This site on a bacterial RNA-binding protein posed a mixed chemical problem: lysines and a glutamate lay beside a loop of mostly small residues with accessible backbone, and next to those was a nonpolar, alanine-rich surface. An antibody Fv had to accommodate all of them. Every structure and binding verdict here came from computation, not experiment.

Target: MSTTTRNVTLSKQPVELYKILKFEGLCSSGGAAKAAVDGGLVKVNGVVETQKRKQINAGDTVTFANETLLLKLLE

Starting Fv: VH: EVQLLESGGGLVQPGGSLRLSCAASGFIFELSSLNWVRQAPGKGLEWVSSIRGIFGSTYYADSVKGRFTISRDNSKNTLYLQMNSLRAEDTAVYYCAGDYDDDDNEVWGQGTTVTVSS VL: DIQMTQSPSSLSASVGDRVTITCRSSQRIFPFINWYQQKPGKAPKLLIFVGKPSQSGVPSRFRGSGSETDFTLTISGLQPEDSATYYCQQDLSTLYTFGGGTKVEIK

The two are predicted to dock like this:
């Protein structure tokens, strides 16, 4: 499976992992986002992450459903 | 009380245009992912369009892409569907639906009827 | 596009029966399967969210199960109020798809 990468600009940091999935539209709802993280379907910096409220900062990557988000800080 | 209420349906001729509205109350509108789903008479559910996330990414079914535009006005808590170049097969009840919290809670409107006929 | 093939298109059963409705996706979507109940003249109601009963007071006789591409909705002990059309829906892709529906009638 191929994975596409796109940049995501954070207006502030940190941001909780499940919120990134919902706010970037990768998941249809907060409940779906939490289920994805709980189910081990999401990677942070290449490693499976199950803490749905994991704090995410600029420089981190988040991967779900063949998409990888590279988080950047707004300058 | 969490509510969605559709309006703007009616009778329109093929090639015409119509704008549907979906008024929301009782939740933080700008954080919701919002959808239009339609159901033709006697048929199943068909997803039409979504607007997702804070940045408002939009998605469309192939059957409506290029003809319909989903949008929202966060200051009015209102979701819209602009329907152009209407065809007979667009005849349906149109529902708006969306999530309204961080859980599995969602809300549906009661629907508004669009009839495209000569 | 993720296709959702639902069967049967209709069924007739007696009160108290165990009813099984199936749905197959064209690609792996587990666990992102939802099930909706729709009664005539009403908006759909979410029964099963991401394979589990919704928080909206769904009776325990409704149960979702499945893996990868094959999913079932089971109604154990069918009640008269369960007469409705049921839809599966995939919740993985940004392009939602519904199954064709299963009309359940009480004999």
């Amino acid at each position: 499976m191929s994975t596409t990468t796109r940049n995501v600009t954070l207006s502030k940091q940190p941001v909780e992992l499940y919120k990134i999935l919902k706010f970037e539209g990768l998941c249809s709802s907060g409940g779906a986002a939490k289920a994805a993280v709980d189910g081990g379907l999401v990677k942070v910096n290449g490693v499976v992450e199950t803490q749905k409220r994991k704090q995410i900062n600029a420089g981190d990557t988040v991967t779900f459903a063949n998409e990888t988000l590279l988080l950047k800080l707004l300058e | 009380e969490v509510q969605l209420l559709e309006s703007g349906g009616g009778l329109v001729q093929p090639g015409g245009s119509l704008r549907l509205s979906c008024a929301a109350s009782g939740f933080i509108f700008e954080l919701s992912s919002l959808n239009w789903v339609r159901q033709a008479p006697g048929k199943g559910l068909e997803w039409v369009s979504s607007i997702r996330g804070i940045f408002g990414s939009t998605y469309y079914a192939d059957s409506v892409k290029g003809r319909f535009t989903i949008s929202r006005d966060n200051s009015k808590n209102t979701l819209y569907l602009q329907m152009n170049s209407l065809r007979a097969e667009d005849t349906a009840v149109y529902y708006c639906a969306g999530d309204y919290d961080d859980d599995d809670n969602e809300v549906w409107g009661q629907g508004t009827t669009v009839t495209v006929s000569s | 596009d993720i296709q959702m093939t639902q069967s049967p298109s209709s069924l007739s059963a007696s009160v108290g029966d165990r009813v099984t409705i199936t749905c197959r996706s064209s690609q792996r979507i587990f666990p992102f399967i939802n099930w909706y109940q729709q009664k005539p003249g009403k908006a759909p109601k979410l029964l099963i969210f991401v394979g589990k009963p919704s928080q909206s007071g769904v009776p325990s006789r409704f149960r979702g199960s499945g893996s990868e591409t094959d999913f079932t909705l089971t109604i154990s002990g069918l009640q008269p109020e369960d007469s409705a059309t049921y839809y599966c829906q995939q919740d993985l892709s940004t392009l939602y798809t519904f199954g064709g529906g299963t009309k359940v009638e009480i004999k």

Antibody residues are marked heavy or light and numbered sequentially along each chain; unmarked residues are the target's. Each mutant was built on, and compared with, the best design so far, called the reference.

## Light F32Y

In CDR-L1, light F32 rested on A36 and L41. Tyrosine was predicted to impair binding severely. No reliable pose emerged, perhaps because the added hydroxyl suited this nonpolar patch poorly.

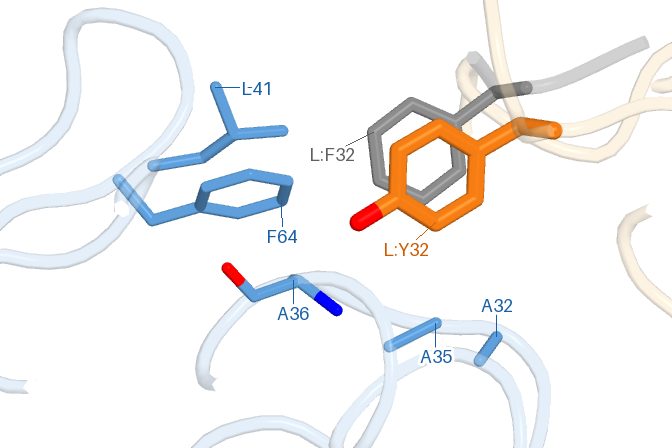
Light F32Y near A36 and L41, with the old side chain gray, the new one orange and target residues blue. Throughout, dashed lines are the polar contacts of just the one model drawn; some don't hold up in repeat predictions, and the text doesn't count them.

## Heavy R52L/I54G

In CDR-H2, heavy R52 hydrogen-bonded to the G25 backbone and lay against S28, while heavy I54 met F23 through packing and a backbone hydrogen bond. The pair was expected to reduce affinity. The model gave no trustworthy placement, leaving the cause open.

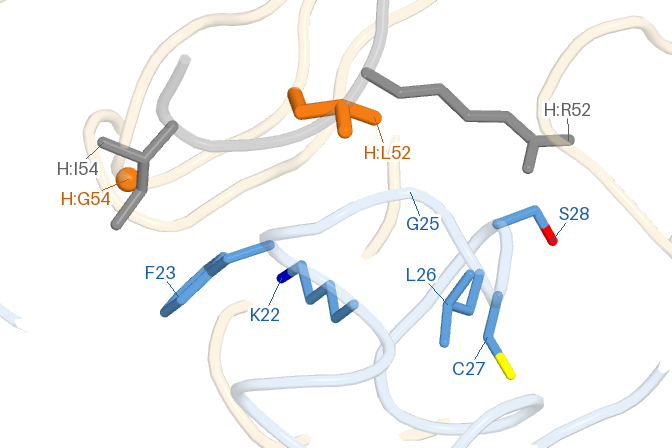
Heavy R52L/I54G beside F23, G25 and S28.

## Heavy R52G/D103N

Heavy R52 lay along G25 and S28; heavy D103, in CDR-H3, formed a salt bridge with K34 and a backbone hydrogen bond with G31. Predicted binding was badly impaired. Without a dependable pose, neither change could be singled out.

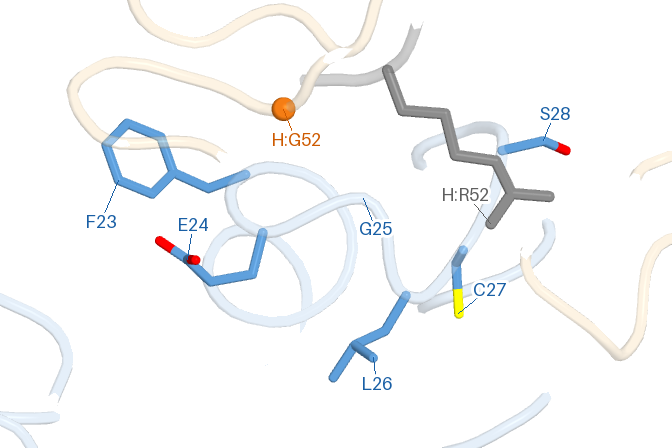
Heavy R52G beside G25 and S28.

## Heavy G53S

Heavy G53 only grazed K22 and F23. Serine left expected affinity essentially unchanged. It stayed just as peripheral, although heavy F55 gained packing on F23. The starting design remained the reference.

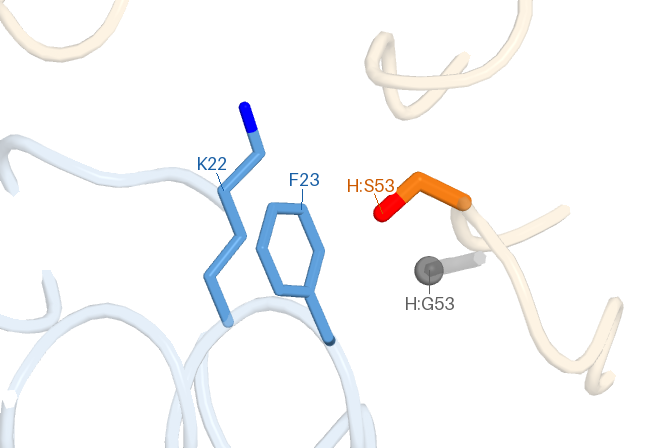
Heavy G53S near K22 and F23.

## Heavy S33N/light F30Y

Heavy S33, in CDR-H1, hydrogen-bonded to the S28 backbone, and light F30 had no lasting contact. This mutant was predicted to improve binding and became the reference. Heavy N33 bonded to the backbones of both C27 and S28 and packed against K22, while light Y30 stayed unengaged. The amide's longer reach was the likelier explanation, though it was not tested alone.

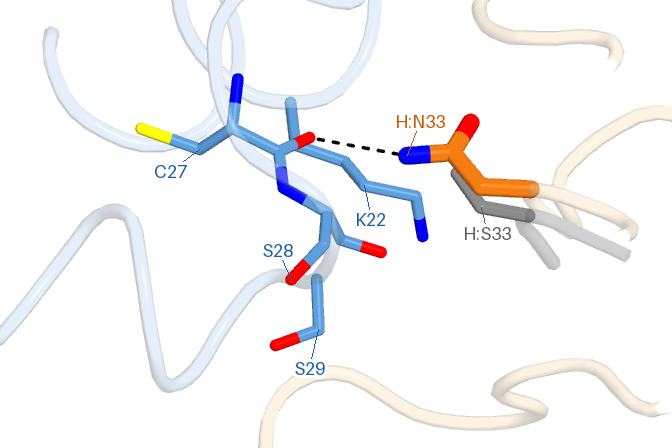
Heavy S33N with K22, C27 and S28.

## Heavy S57N/light F32L

Heavy S57 made no consistent contact, whereas light F32 now covered A32, A35, A36 and L41. Together the changes were expected to enhance affinity, and both were carried forward. Light L32 kept those partners and added F64, light P31 settled onto A35, G39 and L41, and heavy N57 brushed R6 and E24. Leucine may have fitted the patch more snugly than a rigid ring, but the credit belonged to the pair.

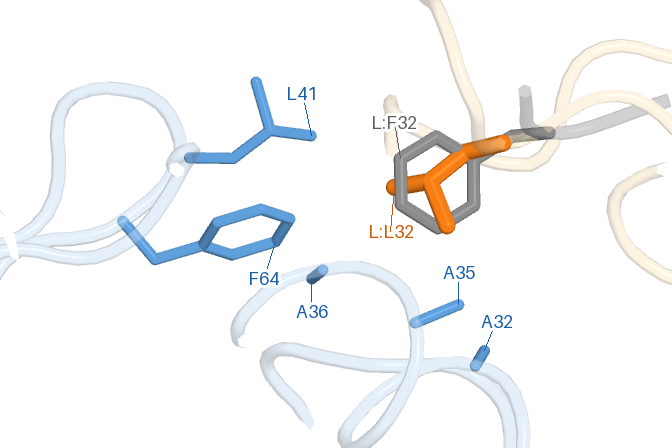
Light F32L among A35, A36, L41 and F64.

## Heavy D103L/light L92S

Heavy D103 held G31 and K34, and light L92, in CDR-L3, leaned on F64. The prediction was for sharply impaired binding. Heavy L103 hardly reached its partners, light S92 lost contact, and light P31 left A35 and G39. Contacts gained elsewhere apparently could not offset the loss of both polar bonds and nonpolar packing.

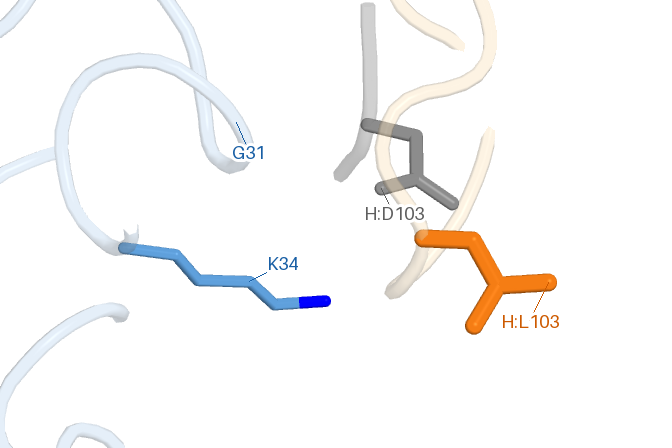
Heavy D103L near G31 and K34.

## Heavy N33Y/D99N

Heavy N33 bonded to the C27 and S28 backbones, and heavy D99 paired with K22. Affinity was expected to fall. Heavy Y33 packed broadly but bonded to the K22 backbone instead, and heavy D102 took over the salt bridge. Heavy L31 and I54 lost backbone hydrogen bonds, suggesting that the ring, the lost charge or both had shifted neighboring loops.

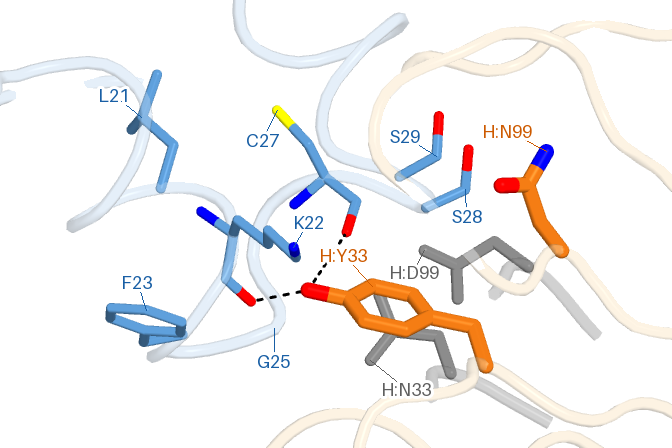
Heavy N33Y/D99N around K22, C27, S28 and S29.

## Heavy D101S/light P31V

Heavy D101 skimmed G30, while light P31 sat on A35, G39 and L41. The changes were predicted to impair binding. Heavy S101 merely brushed K22, and light V31 made no persistent contact. Proline may have helped shape CDR-L1 against the patch.

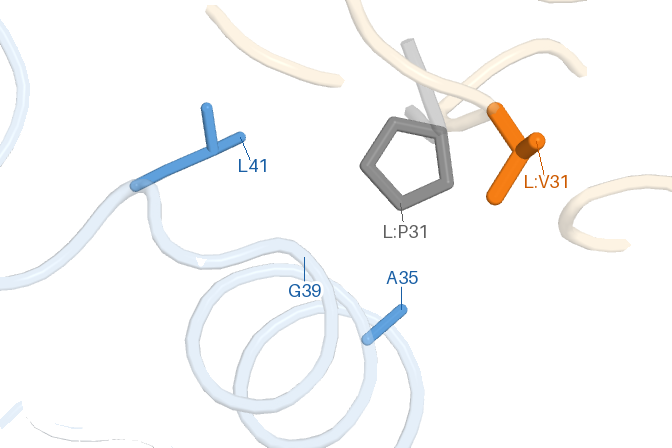
Light P31V near A35, G39 and L41.

## Light D91I/L92G

Light D91 hydrogen-bonded to S28, and light L92 packed against F64. Reduced affinity was expected for this mutant. Both new residues made only glancing contact, and heavy N33 and R52 stopped packing on S28. Isoleucine could not replace the hydrogen bond, nor glycine the bulk, which probably outweighed gains at E24 and L26.

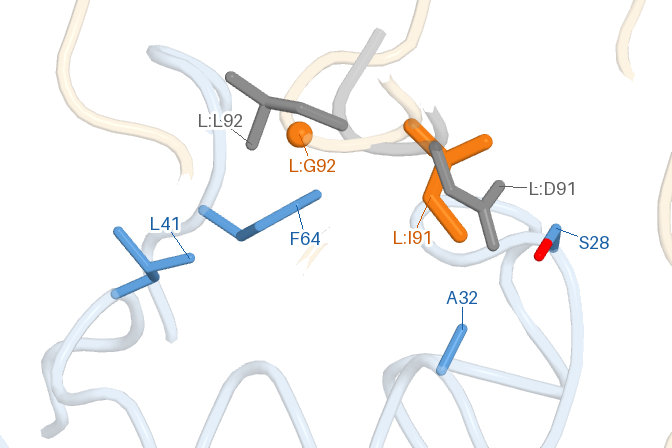
Light D91I/L92G near S28 and F64.

## Light Y30S/L32H

Light Y30 scarcely reached L41, but light L32 sat amid the nonpolar patch. This combination was predicted to impair binding heavily and yielded no credible pose. As with tyrosine earlier, a polar ring at light 32 was the natural suspect, though light Y30S may have contributed.

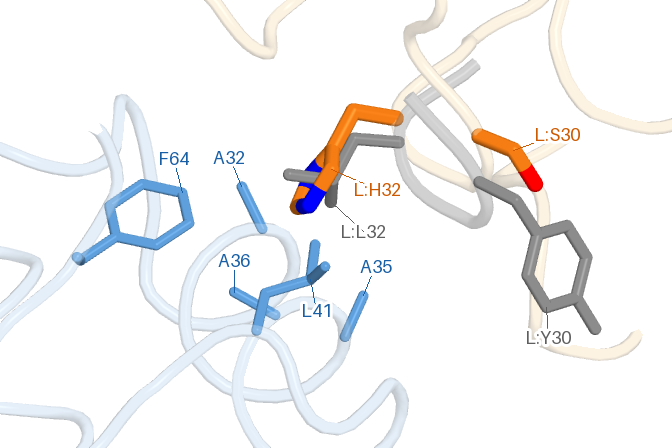
Light Y30S/L32H near A35, A36, L41 and F64.

## Heavy R52S

Heavy R52 still packed along G25 and S28, bonding to the G25 backbone. Serine alone was predicted to improve binding, making this the new reference. Heavy S52 packed on F23 and bonded to its backbone, replacing the bond from heavy I54. Heavy F55 gained F23 and E24, and heavy N33 bonded to the K22 backbone. A short hydroxyl side chain plausibly let CDR-H2 nestle closer.

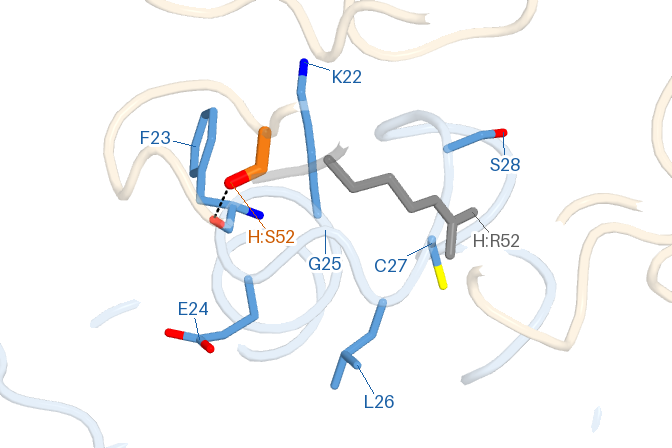
Heavy R52S beside F23, G25 and S28.

## Heavy S52G/light L92F

Heavy S52 bonded to the F23 backbone, and light L92 touched F64. The pair was expected to reduce affinity. Light F92 spread onto L41 and A65 as well, but heavy G52 lost the hydrogen bond and heavy N57 no longer packed on E24. Smallness alone seemed insufficient at heavy 52, although the new ring could also have been costly.

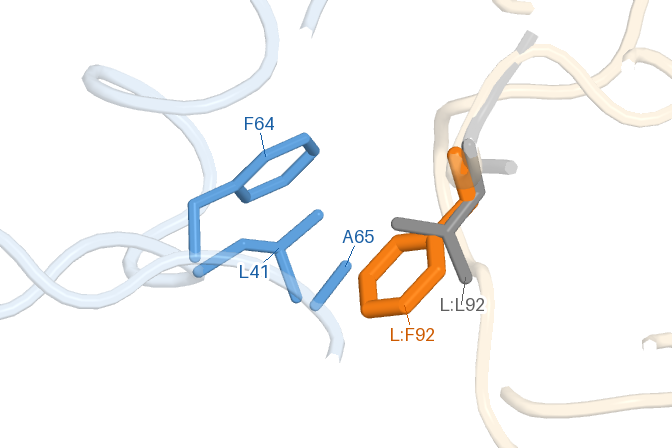
Light L92F with L41, F64 and A65.

## Heavy S52L/I54L

Both heavy S52 and heavy I54 contacted F23. Binding was predicted to be impaired with leucines there. Heavy L54 retained its packing, but heavy L52 made only faint contacts, and hydrogen bonds from heavy N33 to C27 and heavy N57 to E24 disappeared. A bulkier residue lacking the hydroxyl probably disturbed this polar network.

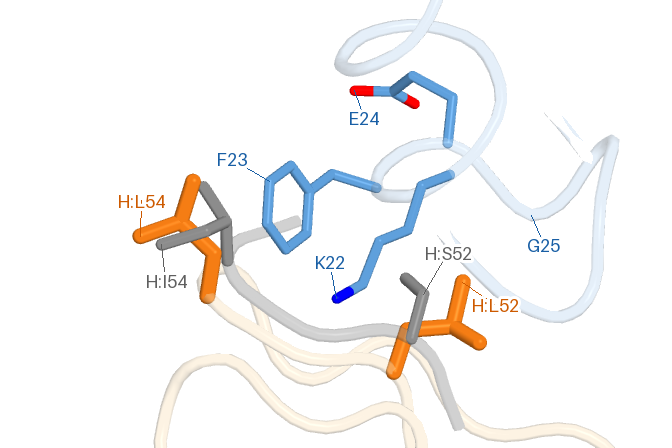
Heavy S52L/I54L along K22, F23, E24 and G25.

## Heavy G53S/light F49G

Heavy G53 grazed F23, and the framework residue light F49 lay over G31 and A32. Expected affinity hardly moved, so the reference stood. Heavy S53 remained marginal, light G49 lost contact and heavy L31 left F23. The phenylalanine's packing thus appeared dispensable.

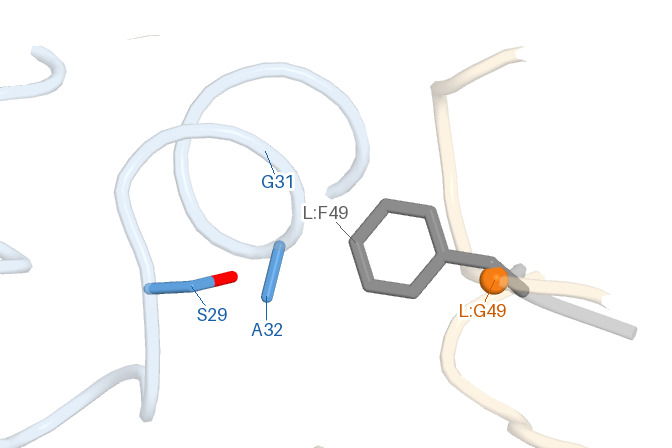
Light F49G near G31 and A32.

## Heavy G53E/D103L

Heavy G53 sat at the edge of F23, while heavy D103 engaged G31 and K34. A large reduction in affinity was expected. Heavy E53 gained a salt bridge to K22, but heavy L103 lost both of the aspartate's bonds, and packing by heavy L31, N33 and N57 eroded. Leucine at heavy 103 had now featured in another steep decline, though never alone.

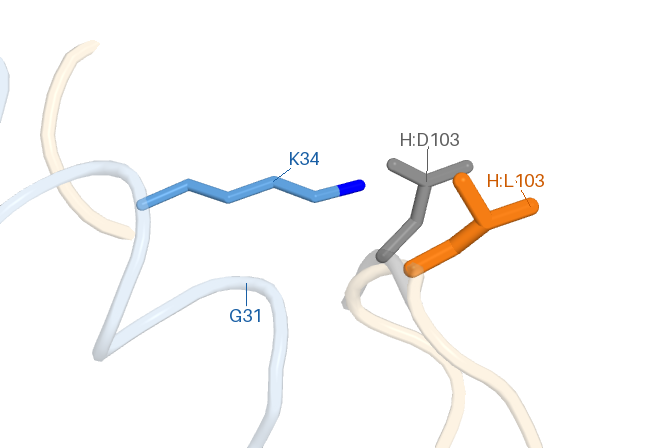
Heavy D103L beside G31 and K34.

## Heavy N33D/Y59I

Heavy N33 bonded to the K22 and C27 backbones; heavy Y59 bonded to the E24 backbone and covered G25. The mutant was predicted to impair binding drastically, and no convincing pose was found. Neither new side chain could donate a hydrogen bond, a plausible handicap opposite backbone carbonyls.

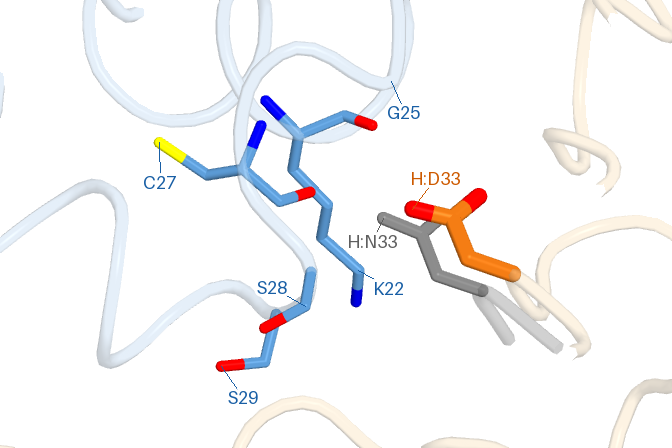
Heavy N33D near K22, C27 and S28.

## Heavy L31Y/D103S

Heavy L31 packed on F23 and bonded through its backbone to K22, and heavy D103 bridged to K34. Predicted binding stayed about level, and neither change was kept. Heavy Y31 preserved the bond but not the packing. Heavy S103 lost the K34 bridge, while heavy D102 gained one with K22, possibly compensating. The K34 bridge was therefore not essential in this setting.

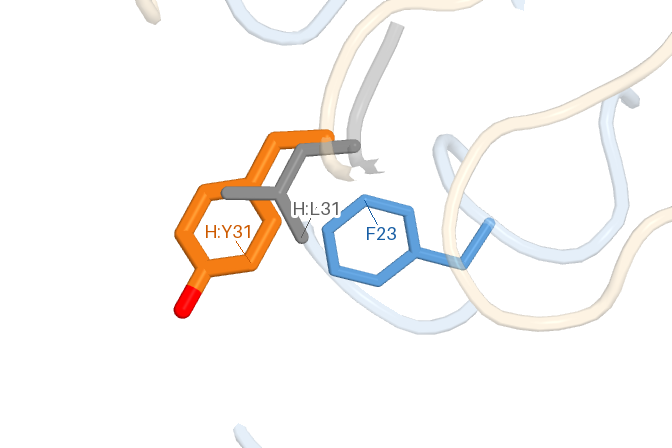
Heavy L31Y near F23.

## What the target wanted

The best design was the heavy R52S mutant, carrying heavy S33N/R52S/S57N and light F30Y/F32L. It was predicted to bind far better than the start, with moderate confidence in the modelled interface.

Final Fv: VH: EVQLLESGGGLVQPGGSLRLSCAASGFIFELSNLNWVRQAPGKGLEWVSSISGIFGNTYYADSVKGRFTISRDNSKNTLYLQMNSLRAEDTAVYYCAGDYDDDDNEVWGQGTTVTVSS VL: DIQMTQSPSSLSASVGDRVTITCRSSQRIYPLINWYQQKPGKAPKLLIFVGKPSQSGVPSRFRGSGSETDFTLTISGLQPEDSATYYCQQDLSTLYTFGGGTKVEIK

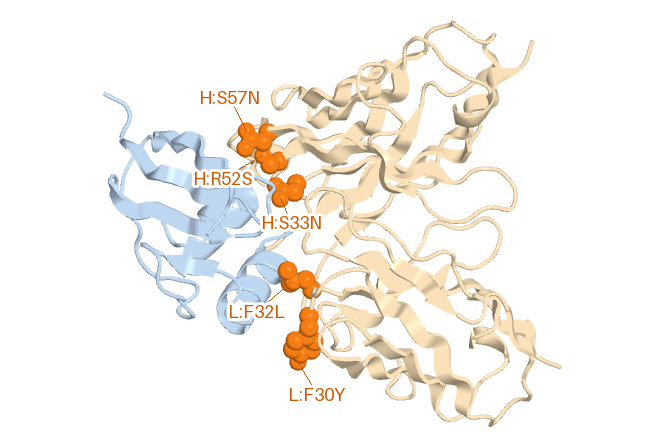
The final complex, with the target pale blue, the binder pale orange and side chains that differ from the start as orange spheres.

The predictions favored hydrogen bonding along the target backbone from K22 to S28: asparagine at heavy 33 and serine at heavy 52, supported by heavy N57, heavy Y59, light D91 and light Y96. Only serine's benefit was isolated. Mutants with glycine or leucine at heavy 52, or tyrosine or aspartate at heavy 33, all fared worse.

On the patch formed by A35, A36, L41 and F64, they favored leucine at light 32 and 92, with proline retained at light 31, and disfavored polar rings at light 32.

Around K22 and K34, they favored keeping the CDR-H3 aspartates. Heavy 103 tolerated serine in one pairing, whereas leucine and asparagine appeared only in much poorer mutants. Light F49 seemed optional, and extra contacts offered no predicted gain when they came at the expense of the backbone hydrogen bonds.